# Stepwise mutants of a nanobody against the FeS assembly SUF system protein

Target, FeS assembly SUF system protein: MGDISEDQIMEQLEEVVDPEFDINIVDLGLIYEVTVEGNKVDILMTLTTRGCPFHGIFRDIINEELNKLDGVEEIDIELTFDPHWDPEMMSDEARREFGNIPGRSAF

Starting nanobody (VHH), numbered sequentially along the chain: QVQLVESGGRLVQTGGSLRLSCAASGDTSGLRIVGWFRQAPGKEREFVAAIRLKTGRTYYADSVAGRFTISRDNAKNTVALQMNSLKPEDTAIYYCAAHEVDPGPKLSYYWGQGTQVTVSS

In silico complex, binder last:
Amino acid sequence: MGDISEDQIMEQLEEVVDPEFDINIVDLGLIYEVTVEGNKVDILMTLTTRGCPFHGIFRDIINEELNKLDGVEEIDIELTFDPHWDPEMMSDEARREFGNIPGRSAF
Amino acid sequence: QVQLVESGGRLVQTGGSLRLSCAASGDTSGLRIVGWFRQAPGKEREFVAAIRLKTGRTYYADSVAGRFTISRDNAKNTVALQMNSLKPEDTAIYYCAAHEVDPGPKLSYYWGQGTQVTVSS
Repeated sequence: MGDISEDQIMEQLEEVVDPEFDINIVDLGLIYEVTVEGNKVDILMTLTTRGCPFHGIFRDIINEELNKLDGVEEIDIELTFDPHWDPEMMSDEARREFGNIPGRSAF
Repeated sequence: QVQLVESGGRLVQTGGSLRLSCAASGDTSGLRIVGWFRQAPGKEREFVAAIRLKTGRTYYADSVAGRFTISRDNAKNTVALQMNSLKPEDTAIYYCAAHEVDPGPKLSYYWGQGTQVTVSS
């Protein structure tokens, strides 16, 4: 009845779906680091593009999901583009699902 | 390609209401999210509200929550922003934005030209 674990945070973040890709942000490769210190959660993450106009929504969605966990009192989210996101950062399953979207076939 | 055209911006008095509309044309089938942003003179563009087209879920900046309502009309291919209890600090150019997910990892987003909202005391 311990402290929140990093594994619990990662599991909860899998419920956060990127509204542009409809792929959760963990499988999309957006989470670079999670650190838990007692009741404080620090998240280092990126976005798929530097110029995404909707990046503020991710902060709100993450806050909503993590506040469902008992014991989370403070959430700090830091965005970084070092390194920049790359499609290779997606999980193998996410990359296959994204690559198989109808309408991508060669002519 | 997608073209976004905003309408409805005008001068209103403090406490008034205004409804903005964003009409989308072209191939809109790939759009995932549509939203509103605003930019006041000398400030950076800031998020106002967004709606996910798949689920209808809405998102609001703290500064407008409870006063503004975003909605969509699928039959008219439009997204609207109802703005109530307007304040002078809501004065800005309001921009409609949309984001499209390409079948590949390529991303596309679109901006409208903006519509001016001025809230006078």

All structures and effects described here were computed, the effects from scores of the modelled interface, and none was measured by experiment.

## Pro103Asn and Pro105Ser

The first mutant carried two CDR3 swaps, Pro103Asn and Pro105Ser, and the pair was predicted to be harmless, ranking about level with the starting design. Binder Pro103 had only grazed target Phe98, and Pro105 had held no lasting contact. The mutant could not be placed reliably, so its new contacts are unknown. Probably little was lost because little had been there. The starting design remained the incumbent.

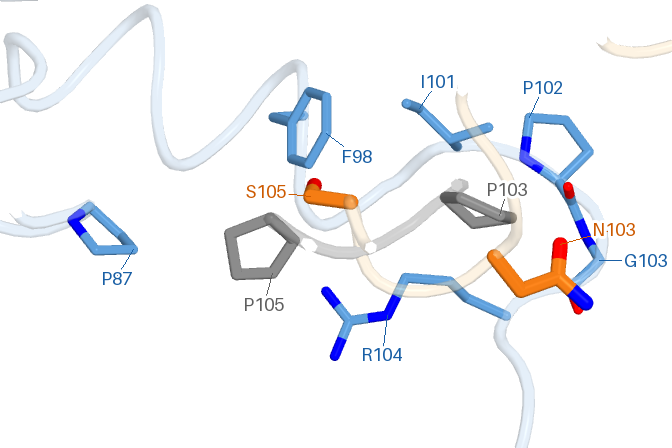
Close-up of Pro103Asn and Pro105Ser laid onto the earlier design's pose, with the old side chains gray, the new ones orange, and target residues including Phe98 and Arg104 blue. Throughout, dashed lines are the polar contacts of just the one model drawn; only those that persist from model to model count as bonds in the text.

## Ala50Leu and Ala97Ser

Ala50Leu in CDR2 and Ala97Ser in CDR3 were made together, and this mutant was expected to be a weaker binder than the incumbent. Ala50 had packed against target Phe54, while Ala97 had touched the same ring only lightly. No trustworthy placement was obtained for either new side chain. The larger leucine may have crowded Phe54, although the pair does not show which swap did the harm. The incumbent was kept.

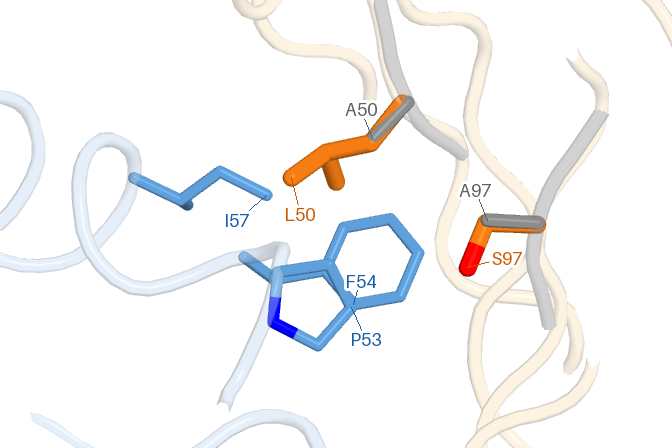
Close-up of Ala50Leu and Ala97Ser laid onto the earlier design's pose, near target Pro53, Phe54 and Ile57.

## Ala98Asp and Val101Met

Two more CDR3 swaps, Ala98Asp and Val101Met, were predicted to be harmful in combination. Ala98 had made slight contact with target Phe54, and Val101 had packed on target Phe21 and Phe98. The model gave no dependable view of the replacements. One plausible reason is that aspartate brought a charge close to nonpolar Phe54, but the methionine cannot be cleared. The incumbent did not change.

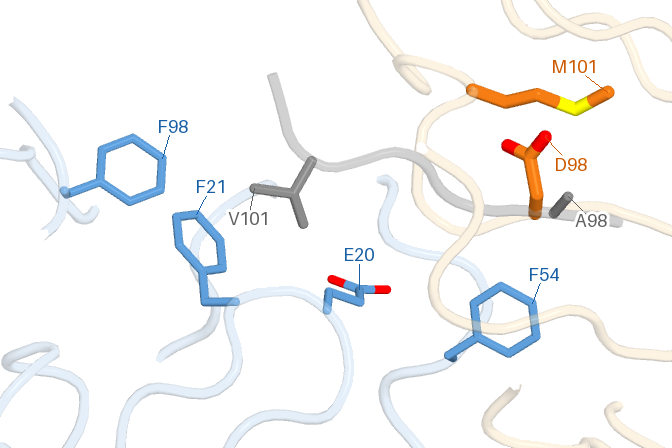
Close-up of Val101Met and Ala98Asp laid onto the earlier design's pose, near target Glu20, Phe21, Phe54 and Phe98.

## Arg52Lys, Tyr59Asn and Tyr109Arg

This mutant joined two CDR2 swaps, Arg52Lys and Tyr59Asn, to Tyr109Arg in CDR3, and it was expected to bind more weakly than the incumbent. Arg52 had packed on target Pro19 and formed a salt bridge with Asp22. Tyr59 had lain against Ile57 and Ile61 on a target helix, and Tyr109 against Gly51 and Pro53. The new contacts could not be modelled with confidence. The loss of two aromatic side chains from largely nonpolar surroundings is a likely cause, with the shares of the three swaps unresolved. The incumbent stood.

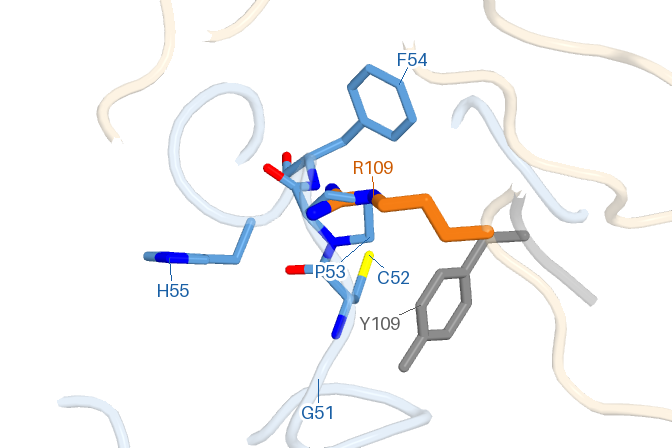
Close-up of Tyr109Arg laid onto the earlier design's pose, near target Gly51, Cys52, Pro53, Phe54 and His55.

## Leu31Val and Ile33Leu

Leu31Val and Ile33Leu, both in CDR1, were together predicted to be helpful, and the mutant became the new incumbent. Position 33 packed on target Pro19 and Phe54 before and after the swap, while Val31 gained only a light touch on Ser105. Elsewhere, Tyr109 now hydrogen-bonded to Glu20 and packed on Phe54, but His99 lost its hydrogen bond to Glu20 and Leu107 its packing on Thr49. The gain may reflect this resettling of CDR3, since the swapped residues themselves changed little.

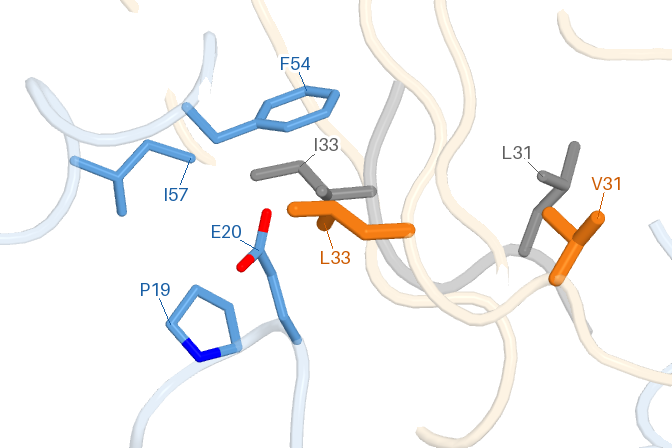
Close-up of Ile33Leu and Leu31Val, near target Pro19, Glu20, Phe54 and Ile57.

## Thr28Ala, Ser29Thr, Gly30Leu and Tyr59Ile

Three neighboring CDR1 swaps, Thr28Ala, Ser29Thr and Gly30Leu, were combined with Tyr59Ile in CDR2, and the mutant was predicted to be far weaker than the incumbent. Thr28 had packed on target Phe107. Ser29 had packed on Arg104, with its side chain hydrogen-bonded to the backbone of Gly103 and its own backbone to those of Arg104 and Ser105. Gly30 had paired backbone to backbone with Gly103, and Tyr59 had packed on Pro19, Ile57 and Ile61. None of the replacements could be placed securely. Bulky leucine in place of glycine may have disturbed the backbone pairing, but four simultaneous swaps leave the cause open. The incumbent was retained.

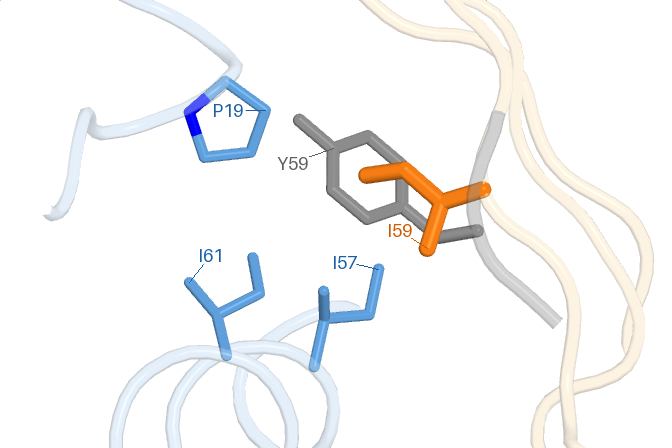
Close-up of Tyr59Ile, near target Pro19, Ile57 and Ile61.

## Ser29Met, Arg57Pro and Tyr109His

Ser29Met in CDR1, Arg57Pro in CDR2 and Tyr109His in CDR3 made up a mutant expected to be a weaker binder. Ser29 had supplied the hydrogen bonds to the target's 103–105 stretch, and Arg57 a salt bridge with target Glu64. Tyr109 had hydrogen-bonded to Glu20 and packed on Cys52, Pro53 and Phe54. The new interface was not confidently modelled. Proline cannot carry the positive charge that had paired with Glu64, which probably contributed, though no single swap can be blamed. The incumbent stayed in place.

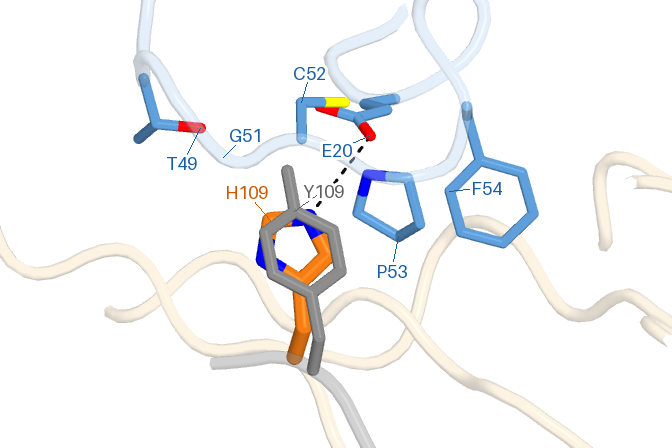
Close-up of Tyr109His, near target Glu20, Thr49, Gly51, Cys52, Pro53 and Phe54.

## Gly30Met, Val34Arg, Gly35Leu and Val101Ile

Gly30Met, Val34Arg and Gly35Leu in CDR1 were tried with Val101Ile in CDR3, and the set was predicted to be strongly harmful. Gly30 had paired with the backbone of target Gly103, Val34 had packed on Phe107, Gly35 had just reached Phe54, and Val101 had packed on Phe21. The mutant's contacts remained uncertain. Arginine probably suited the nonpolar setting beside Phe107 poorly, but the added bulk at two glycines could matter as much. The incumbent was unchanged.

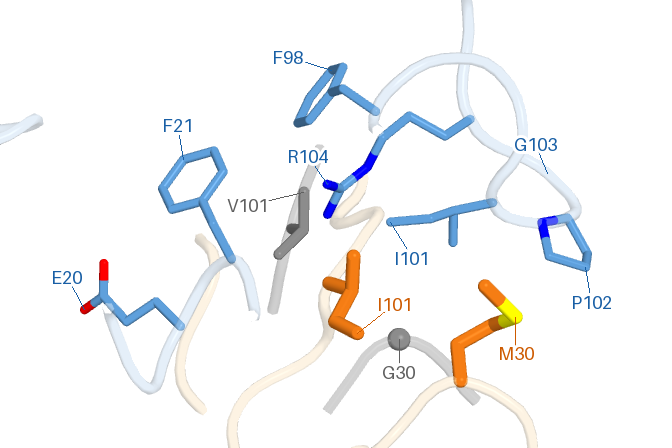
Close-up of Val101Ile and Gly30Met, near target Glu20, Phe21, Phe98, Ile101, Pro102, Gly103 and Arg104.

## Arg32Asn, His99Ser and Pro105Leu

Arg32Asn in CDR1 was combined with two CDR3 swaps, His99Ser and Pro105Leu, and the mutant was expected to be a far stronger binder, so it became the incumbent. Arg32 gave up its salt bridge with target Asp22, while Asn32 hydrogen-bonded to the backbone of Glu20. Ser99 kept a hydrogen bond to Glu20 and added packing on Phe54. Leu105 packed on Phe21 as well as the Pro87 and Phe98 that proline had already met. This wider nonpolar contact is a reasonable explanation, but the three swaps were not separated.

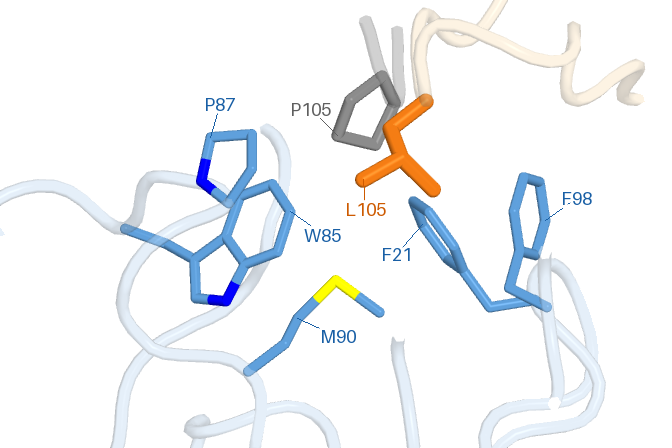
Close-up of Pro105Leu, near target Phe21, Trp85, Pro87, Met90 and Phe98.

## Gly35Met

Gly35Met, a single CDR1 swap, was predicted to be strongly harmful. Gly35 had barely met target Phe54, whereas Met35 packed on it. In exchange, Ala50 lost its own packing on Phe54, Arg57 its salt bridge with Glu64, and Ser99 its packing on Glu20. Arg52 gained a hydrogen bond to the backbone of Pro19. The larger side chain seems to have displaced better contacts around it. The incumbent was kept.

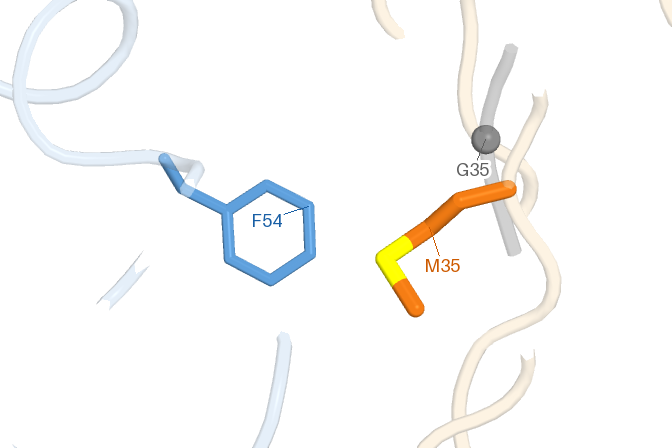
Close-up of Gly35Met, near target Phe54.

## Thr28Ile, Leu33Trp, Arg52Glu and Pro103Met

Thr28Ile and Leu33Trp in CDR1, Arg52Glu in CDR2 and Pro103Met in CDR3 gave a mutant predicted to be much weaker than the incumbent. Trp33 reached more of the target than leucine had, adding Glu20 and Ile57 to Pro19 and Phe54. Ile28, however, lost the contacts with Phe107, and Glu52 lost the salt bridge with Asp22, leaving a faint touch on Pro19. Met103 brushed Gly103, Arg104 and Ser105 instead of Phe98. Placing glutamate near acidic Asp22 was probably unfavorable, though the other swaps may also have cost something. The incumbent held.

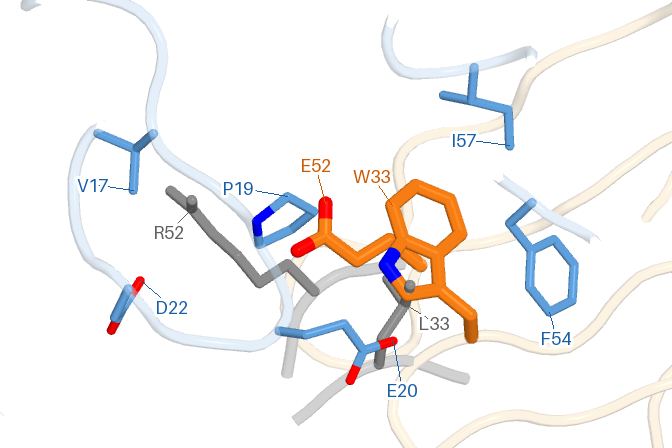
Close-up of Leu33Trp and Arg52Glu, near target Val17, Pro19, Glu20, Asp22, Phe54 and Ile57.

## Ala50Val

Ala50Val in CDR2 was made alone and was expected to yield a weaker binder. Val50 still packed on target Phe54 and also reached Ile57. Meanwhile, Tyr59 lost its packing on Pro19, and Ser99 its packing on Glu20. The extra bulk may have pushed these neighbors out of place, so a local gain did not pay for itself in the prediction. The incumbent was not replaced.

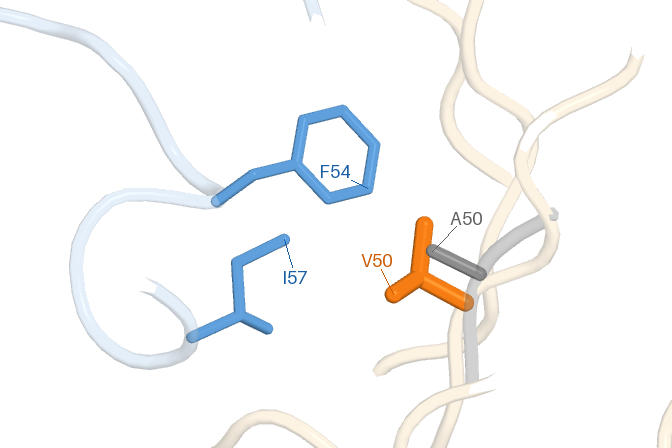
Close-up of Ala50Val, near target Phe54 and Ile57.

## Arg52Asn

Arg52Asn, another lone CDR2 swap, was predicted to be helpful and was carried forward as the new incumbent. Arg52 had packed on target Pro19 and formed a salt bridge with Asp22. Asn52 instead hydrogen-bonded to Asp22 and to the backbone of Pro19. The shorter, neutral side chain evidently could still meet polar groups here, but the contacts alone do not show why this should outrank a salt bridge.

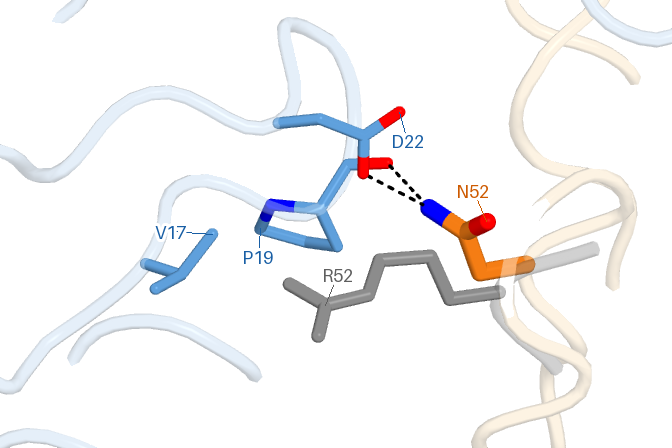
Close-up of Arg52Asn, near target Val17, Pro19 and Asp22.

## Gly30Tyr, Tyr59Leu, Ser99Thr and Tyr109Glu

Gly30Tyr in CDR1, Tyr59Leu in CDR2, and Ser99Thr and Tyr109Glu in CDR3 formed a mutant predicted to be far weaker. Tyr30 found no stable partner on the target, and Leu59 lost contact with Ile61. Thr99 kept its hydrogen bond to Glu20 and packed on Pro53 as well. Glu109 retained only Pro53, losing the hydrogen bond to Glu20 and the packing on Cys52 and Phe54. Arg57 also lost its salt bridge with Glu64. Repulsion between Glu109 and target Glu20 is a likely factor, though not an isolated one. The incumbent remained.

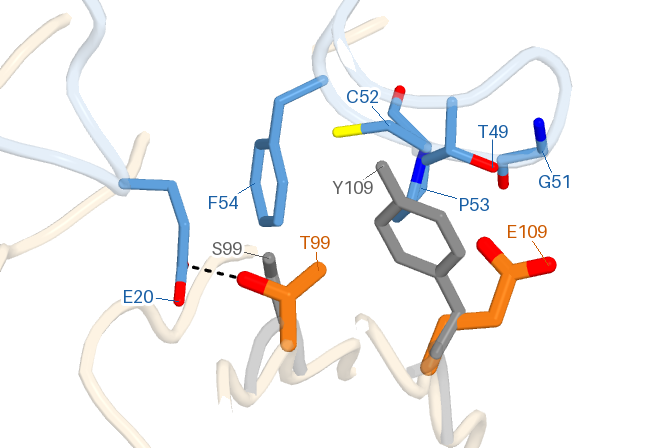
Close-up of Tyr109Glu and Ser99Thr, near target Glu20, Thr49, Gly51, Cys52, Pro53 and Phe54.

## Asn32Arg

Asn32Arg restored the original CDR1 arginine in the improved background, and by itself it was predicted to be harmless, with no real change in rank. Arg32 regained the salt bridge with target Asp22, packed on Glu20 and kept a hydrogen bond to that residue's backbone. Tyr109, however, lost its hydrogen bond to Glu20 and its packing on Phe54. The gains and losses may simply have balanced. The incumbent kept Asn32.

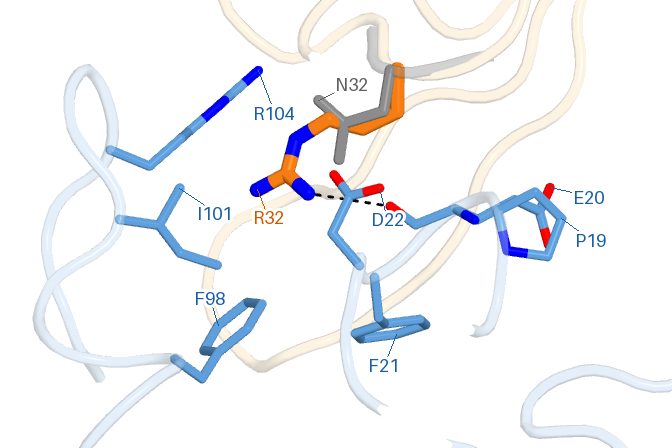
Close-up of Asn32Arg, near target Pro19, Glu20, Phe21, Asp22, Phe98, Ile101 and Arg104.

## Val34Phe, Ala50Ile, Lys54Val and Leu107Val

Val34Phe in CDR1, Ala50Ile and Lys54Val in CDR2, and Leu107Val in CDR3 were predicted to be strongly harmful as a group. Phe34 lost the packing on target Phe107. Ile50 still packed on Phe54, Val54 packed on Ile101, and Val107 kept Phe21 but not Glu20. Ser99 lost both its hydrogen bond to Glu20 and its packing there, and Arg57 lost its salt bridge with Glu64. Excess bulk at positions 34 and 50 is a possible cause, unproven in this mixture. The incumbent was retained.

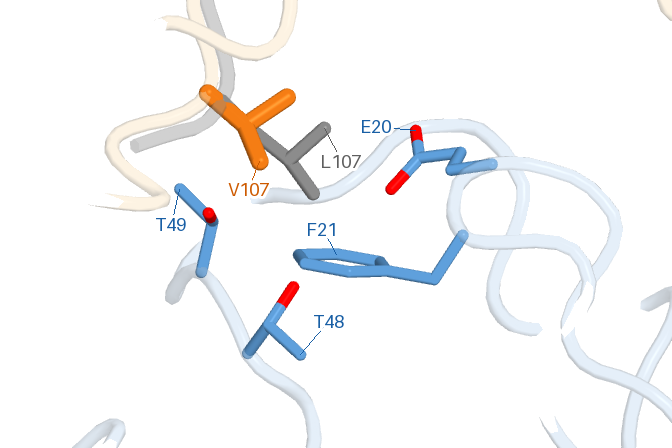
Close-up of Leu107Val, near target Glu20, Phe21, Thr48 and Thr49.

## Asn32Arg, Ser99Asn, Val101Ile and Leu107Val

Asn32Arg in CDR1 returned alongside three CDR3 swaps, Ser99Asn, Val101Ile and Leu107Val, and the mutant was expected to be a stronger binder. It became the incumbent. Arg32 formed a salt bridge with target Asp22, hydrogen-bonded to the backbone of Phe21 and packed on Phe98. Asn99 kept its hydrogen bond to Glu20 but not the packing on Phe54. Ile101 still packed on Phe21 and Phe98, and Val107 on Phe21 alone. Arg32 may have helped by pairing its charge with Asp22, but it had made no difference alone, so the gain rests on the other swaps or on the combination.

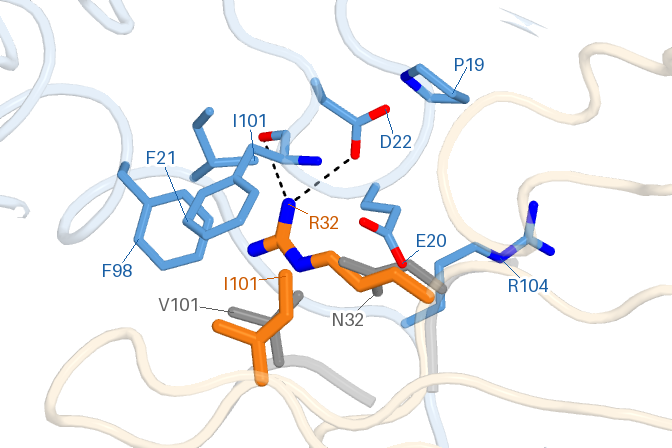
Close-up of Asn32Arg and Val101Ile, near target Pro19, Glu20, Phe21, Asp22, Phe98, Ile101 and Arg104.

## Thr55Tyr, Asn99Tyr and Leu105Glu

Thr55Tyr in CDR2 was joined to Asn99Tyr and Leu105Glu in CDR3, and the mutant was predicted to be far weaker than the incumbent. Thr55 had only skimmed target Asp22, while Asn99 had hydrogen-bonded to Glu20 and packed on it. Leu105 had been surrounded by Phe21, Trp85, Pro87, Met90 and Phe98. The replacements could not be positioned reliably. A charged glutamate was probably a poor match for that nonpolar pocket, although the two tyrosines may have added to the loss. The incumbent was left as it was.

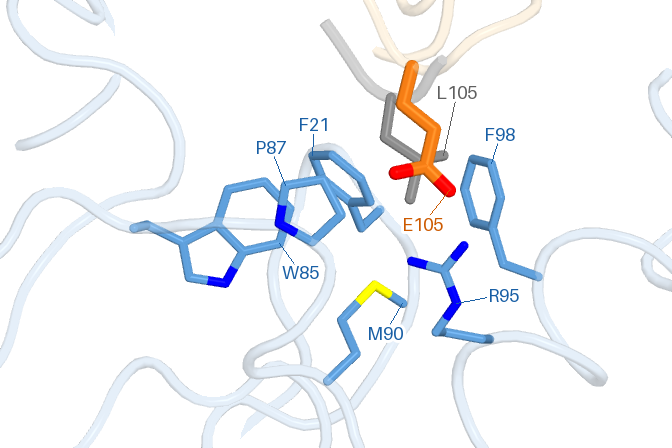
Close-up of Leu105Glu laid onto the earlier design's pose, near target Phe21, Trp85, Pro87, Met90, Arg95 and Phe98.

## Final design

The best design was the mutant that introduced Arg32, Asn99, Ile101 and Val107, on top of the earlier Val31, Leu33, Asn52 and Leu105. It was predicted to bind far more strongly than the starting nanobody, and its interface was modelled with confidence.

Final nanobody: QVQLVESGGRLVQTGGSLRLSCAASGDTSGVRLVGWFRQAPGKEREFVAAINLKTGRTYYADSVAGRFTISRDNAKNTVALQMNSLKPEDTAIYYCAANEIDPGLKVSYYWGQGTQVTVSS

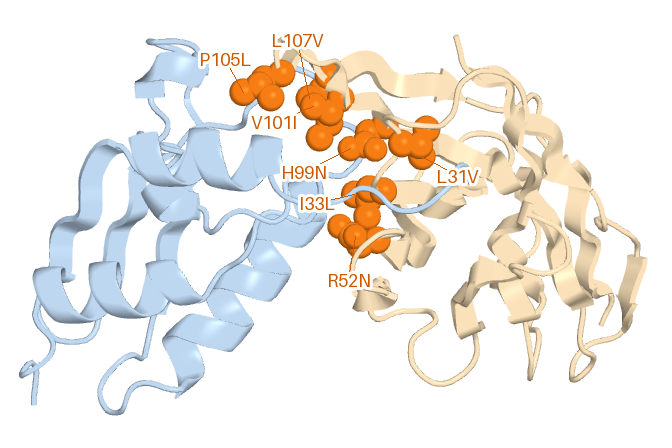
The whole final complex, with the target pale blue, the binder pale orange, and the side chains that differ from the start shown as orange spheres.

## What this target wants from a binder

The predictions favored a nonpolar side chain at binder position 105, where leucine met target Phe21, Trp85, Pro87, Met90 and Phe98. Glutamate there belonged to a strongly weakened mutant. Positions 33 and 101 also suited aliphatic residues, with leucine and isoleucine in the final design, though neither was tested alone.

Around acidic Glu20 and Asp22, the predictions favored side chains that can hydrogen-bond or carry positive charge. Asn52 has the clearest support, having been tested alone. Arginine and asparagine ranked about equally at position 32, and a small polar residue served at 99. Acidic side chains are best avoided here, as the mutants with Glu52 and Glu109 both fared much worse.

Tyr59 and Tyr109 are best left as tyrosine, since every mutant that replaced either was predicted to be weaker, though always alongside other swaps. The same caution applies to Gly30, Val34 and Arg57.

Tight spots need small residues. Gly35Met and Ala50Val were each harmful alone in the predictions, even though both new side chains packed on Phe54. Against this target, more contact at one position was no guarantee of a better predicted interface.